Designing a minibinder against an actinomycete phosphotyrosine protein phosphatase I domain-containing protein

Target sequence: MHVLFVCTGNVCRSPTAERLAVAYAEELGITDLTAESAGTRAAVGRPMEPTAAQVLEGLGGDPSDFTARMLTADLAADADLVLTMTERQREKVLALAPEQLKKTFTLREAARLAEAADAKSVADLAAARPRHKADDTPEDVPDPMGQDEDTFLTIGSEIADLLGVVARSVRL

Starting binder sequence: EAESLEAAIDAFLERLEERYARRVERLEKRRAAAGGPLTDEERRDRLFYKLLRQARDRSPFARFIIFLAFLRRAR

Here is the predicted structure of the unmutated complex.
């Protein structure tokens, strides 16, 4: 399975998700999981934001050799699952690649659907969406850029927890 | 057996948190005495301390991943 994580800058949230997914796959014995990340307005060529990188290290991921890159329709098409940090980013993926609708979710939506429907596959997530509507709770993982260390810790830890939920149900 | 492994992980993370608490105490004394911004290593130590404190409330799987991360760092 190939997973694409998407945020805006591709220096905080989506690189964290990419590198934690790799770490989780290793510990779960998932041998054919691959992950990438991209940004809707990426800081192309930049490494991870330094605070996000340190948080990722503490959570068990490896920030080394990362460089930010722009989202393209081909990246979305090549993935089996596309996970965005926000609804606006999901809309931007679908504007570029509308045919990817059934494999494109926010990370919070994917975790919610995985639990609510006991989803075992990407197809299960897609089938669950119309039956398991979100309440008024936001489906976004907020952007920590420009905020304090505690915000970076909170956001990185939320990404880790959400990935754990998805990984227990859907094979990443 | 699984409870014994979880207890060993919890004990390890608790000792590690105490070690990072002492590192944070030392950096705060240095800053009070000499001033200046935190170095990258001092920032990492403070972040790791905060992370280890928050780990108390995280899932057993998340705690296990953190445990492995810090074992690899300790070599």

Every structure and effect below is computed, and none has experimental confirmation.

What is the verdict on R44S in the starting binder, our first template? Unfavourable, with weaker predicted binding. In binder helix 2, R44 lies against target Q54 and forms a salt bridge with target E57. Serine, short and uncharged, only grazes Q54, and binder I65 and F70 also lose contacts. Arginine's reach and charge probably both help.

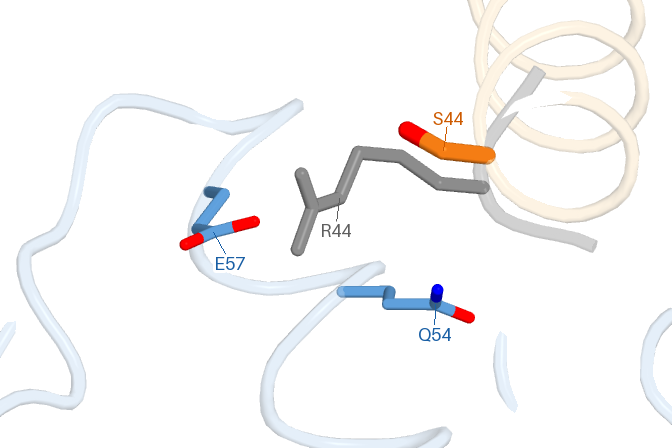
R44S beside target Q54 and E57, with the old side chain gray, the new one orange and target residues blue. Throughout, dashed lines are the polar contacts of just the one model drawn; the text counts only contacts that most of the models share.

If R46D/L68R is introduced, what happens to binding? It is predicted to decrease. Binder R46 pairs with target E149, whereas aspartate sets a negative charge beside it. In helix 3, R68 adds a salt bridge to target E27, but the likely repulsion at 46 may outweigh it.

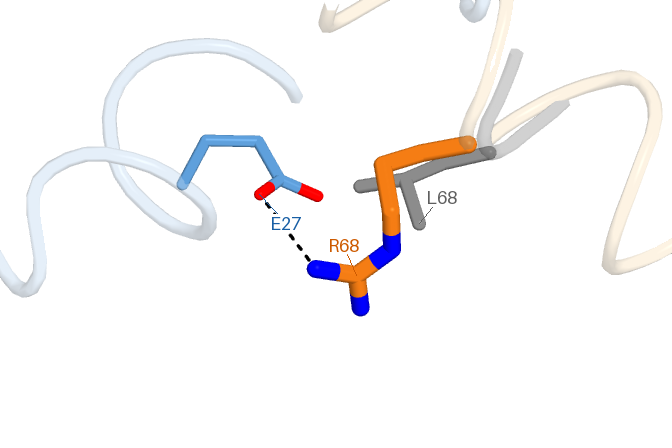
L68R beside target E27.

How should D40A/I66K rank against the template? Far below it in predicted binding. The binder loses D40's backbone hydrogen bond to target Q54. K66 reaches target L59 and D161, but the pose shifts and binder R44, F48 and F61 lose packing. The rearrangement seems to cost more than it brings.

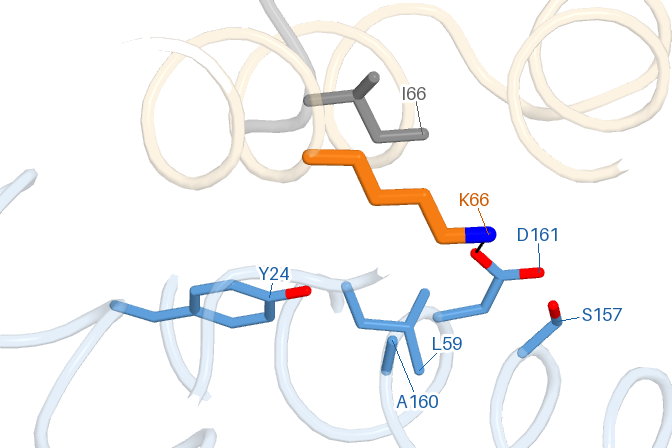
I66K near target L59 and D161, with the old binder laid onto the new pose.

Suppose K50N/R58F is swapped in: is that an upgrade? No, a predicted downgrade. Binder K50 bridges target E149 and D150, and R58, in the loop, bridges target D161. Asparagine and phenylalanine cannot pair with these acids, and F58's packing on target S157 apparently does not compensate.

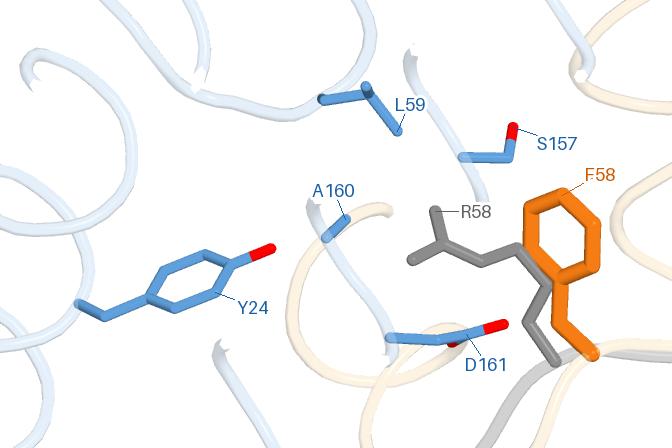
R58F near target S157 and D161.

What is the verdict on R44Y/L47Q/F61M? Very unfavourable, with much weaker predicted binding. Y44 gives up the salt bridge to target E57. Polar Q47 only brushes target Q54, V55 and E149, where leucine sat snugly, and M61 leaves target Y24 and L28 for G164. Any of these losses could contribute.

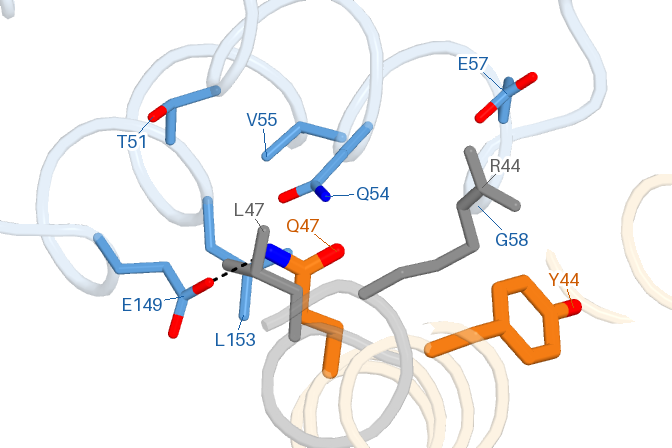
L47Q and R44Y near target Q54, V55, E57 and E149.

What happens to binding with F64N/I65V? It is predicted to increase. Binder F64 has no lasting contact, whereas asparagine's amide donates a hydrogen bond to target E27. The smaller V65 keeps target Y24 and E27 and adds G60, perhaps seating helix 3 better. Binder Q54 and R58 also gain hydrogen bonds to target S157. Both substitutions enter the template, with the credit undivided.

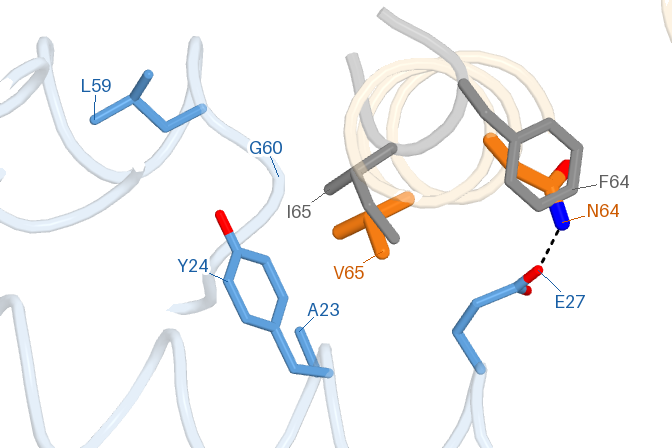
I65V and F64N near target Y24, E27 and G60.

Where should L51Y rank against this template? Far below it in predicted binding. Binder L51 nestles against target V55, G58, L59 and L153, a largely nonpolar patch. With tyrosine, no reliable pose emerges, so there are no new contacts to read. Its ring and hydroxyl are plausibly too bulky or too polar here.

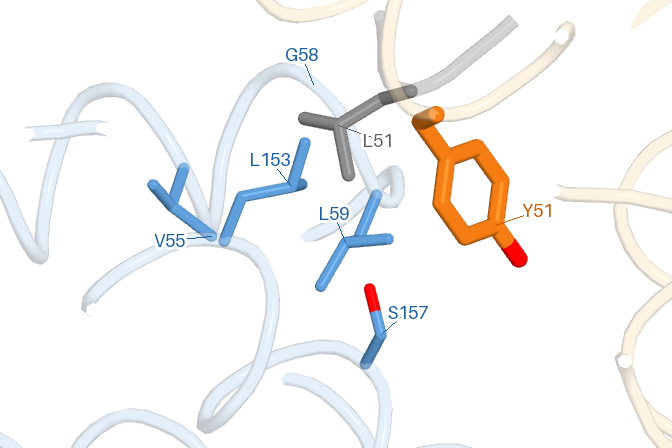
L51Y near target V55, G58, L59 and L153.

Would L47M/Q54R in the binder be an upgrade? No, a predicted downgrade. M47 touches the same target residues as leucine, while R54 trades a hydrogen bond to target S157 for packing on L153. That trade or methionine's flexibility may be responsible, but the contacts do not settle it.

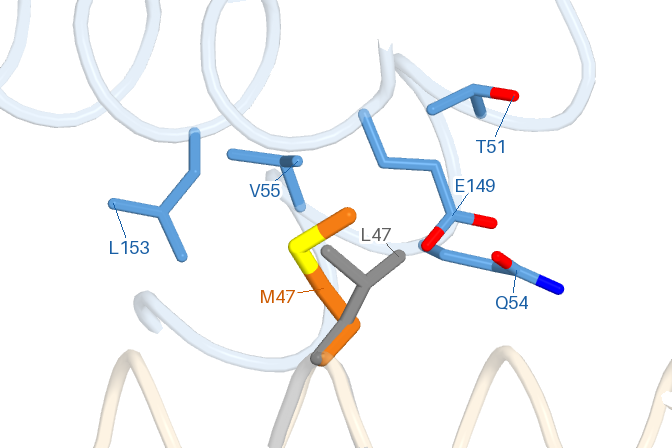
L47M near target Q54, V55, E149 and L153.

What is the verdict on F61L? Favourable: predicted binding improves, and the template takes L61. Both side chains rest on target Y24, E27 and L28, so the contacts do not explain the gain. Leucine may simply fit this surface more comfortably than a flat ring.

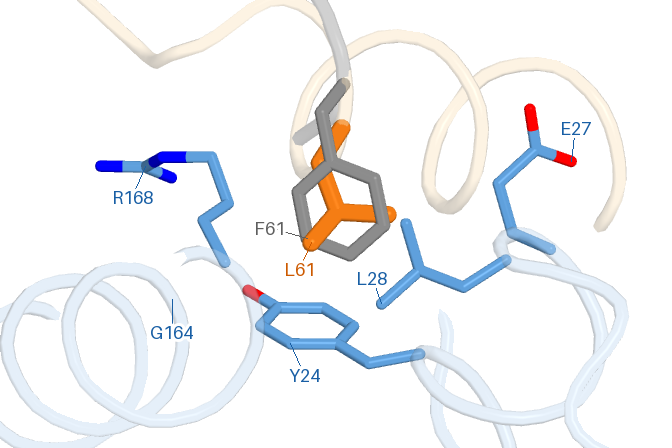
F61L near target Y24, E27 and L28.

If F70N is introduced, what happens to binding? It is predicted to decrease. Binder F70 covers target G58, where the absence of a side chain lets a ring lie close to the helix. Asparagine makes no lasting contact, and binder D40, F48 and L51 also lose contacts. Nonpolar cover appears useful here.

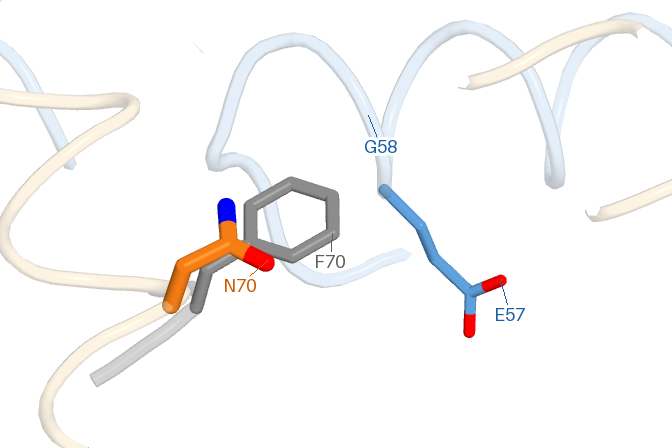
F70N near target E57 and G58.

How should R58L/N64Q rank? About level with the template in predicted binding, so it is not retained. Binder Q64 preserves the hydrogen bond to target E27. L58 still leans on target S157 but loses the hydrogen bond to it and the salt bridge to D161. That bridge looks dispensable, which points toward K50N in the earlier K50N/R58F loss, though F58 may also have hurt.

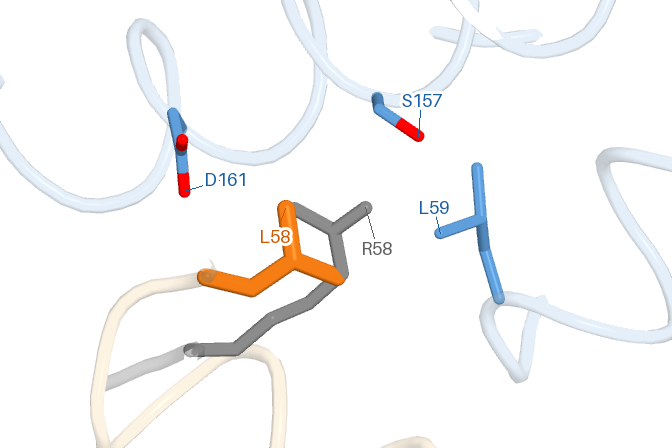
R58L near target S157 and D161.

Suppose L47Y/R58K is swapped in: is that an upgrade? No, a large predicted downgrade. Y47 gains contacts, including a hydrogen bond to the backbone of target E149, while K58 keeps target D161 but lets go of S157. Tyrosine may crowd its site, or losing S157 may matter. Extra contacts need not mean a better fit.

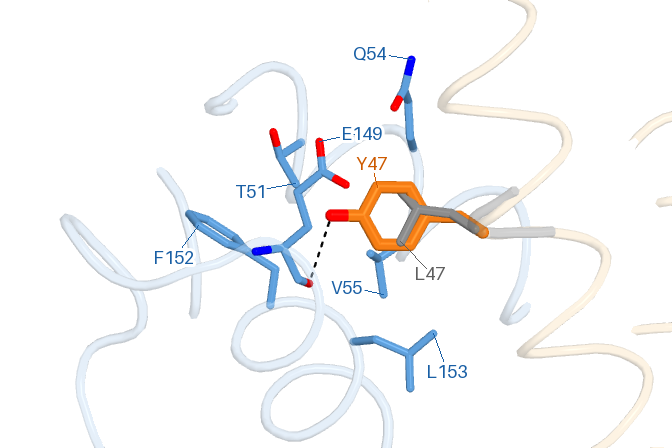
L47Y near target T51, V55, E149 and L153.

What is the verdict on F48K/R58Y/V65I? Very unfavourable, with much weaker predicted binding. K48 keeps target G58 but loses the ring's packing on E57, and Y58 keeps target S157 without the D161 bridge. I65 retains only target Y24, losing A23, E27 and G60. Poorer packing by both binder helices is a plausible cause.

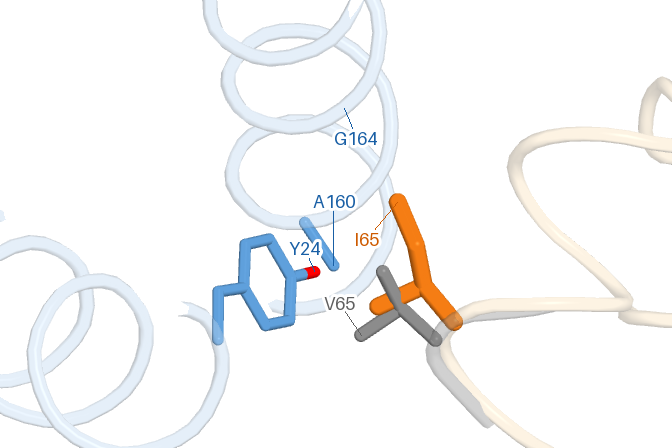
V65I near target Y24, with the old binder laid onto the new pose.

What happens to binding with L47I/Q54R/R58L? It is predicted to increase, and all three join the template. I47 fits against target Q54, V55 and E149. Binder Q54 only skims the surface in the preceding template, whereas the longer R54 lies along target L153 and hydrogen-bonds to T154. L58 stays on target S157. Q54R also appears in a losing step, so its value may depend on its neighbours.

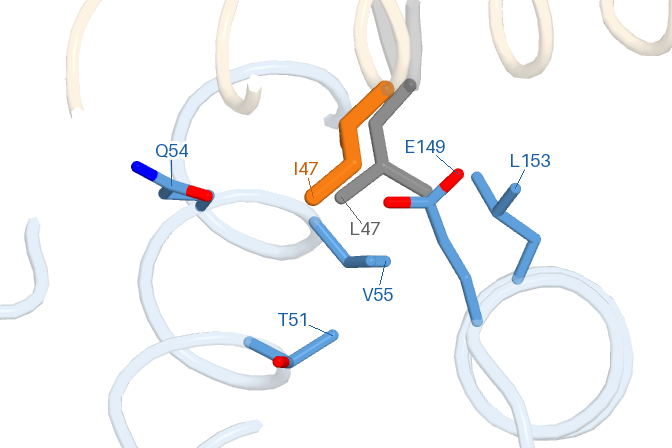
L47I near target Q54, V55 and E149.

Where should L51I rank? About level in predicted binding, so the template keeps leucine. Isoleucine holds target G58, L59 and L153 and adds V55. Given the tyrosine result, this patch seems to suit an aliphatic side chain of about leucine's size.

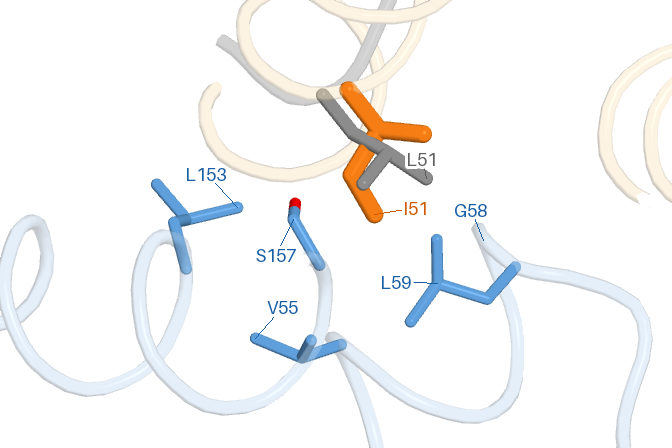
L51I near target V55, G58, L59 and L153.

Would S59D/N64Y be an upgrade? No, the prediction is more of a wash, and the template stands. In the binder loop, S59 hardly reaches the target. D59 gains a salt bridge to target R168 and a backbone hydrogen bond to D161, but also sits near D161's negative charge. Y64 loses the hydrogen bond to target E27. Gains and losses may cancel.

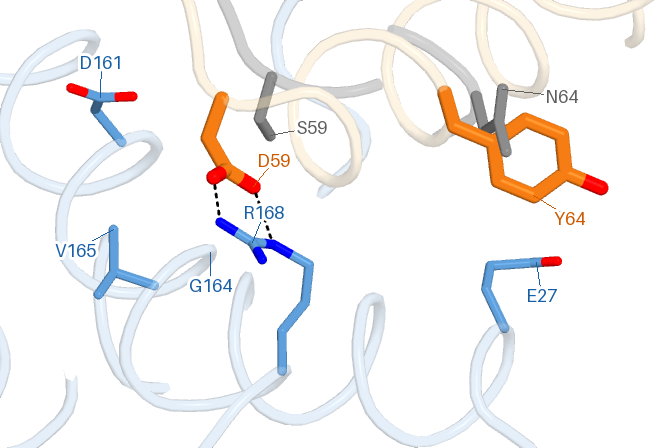
S59D and N64Y near target E27, D161 and R168.

The best design carries L47I/Q54R/R58L/F61L/F64N/I65V. It is predicted to bind far better than the start, with a confidently modelled interface.

Final binder sequence: EAESLEAAIDAFLERLEERYARRVERLEKRRAAAGGPLTDEERRDRIFYKLLRRARDLSPLARNVIFLAFLRRAR

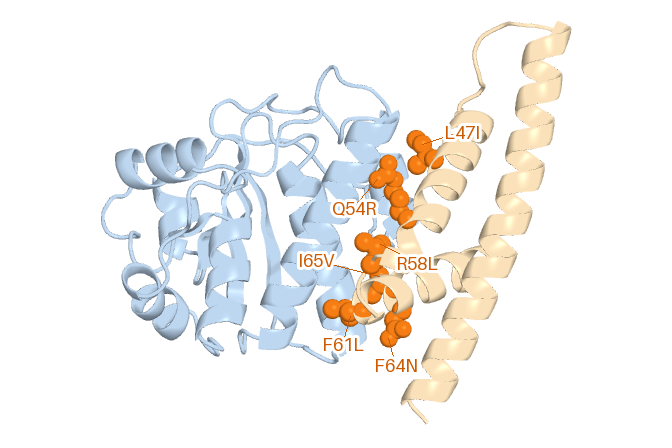
The final complex, with the target pale blue, the binder pale orange and side chains that differ from the start as orange spheres.

The predictions favour a compact aliphatic core: binder I47 against target V55, leucine or isoleucine at 51 against target L59 and L153, and L61 and V65 against target Y24 and E27. Binder F48 and F70 provide aromatic cover over target G58, and L58 suffices against target S157.

Around that core, they favour long, positive side chains on binder helix 2: R44 on target Q54, R46 and K50 by target E149 and D150, and R54 reaching target T154. An amide at binder 64 suits target E27, while a salt bridge to target D161 appears optional.

They disfavour tyrosine at binder 51 and small polar residues at 44 and 70. With less certainty, because these came with other substitutions, they also argue against an acid at 46, asparagine at 50, glutamine, methionine or tyrosine at 47, and lysine at 48 or 66.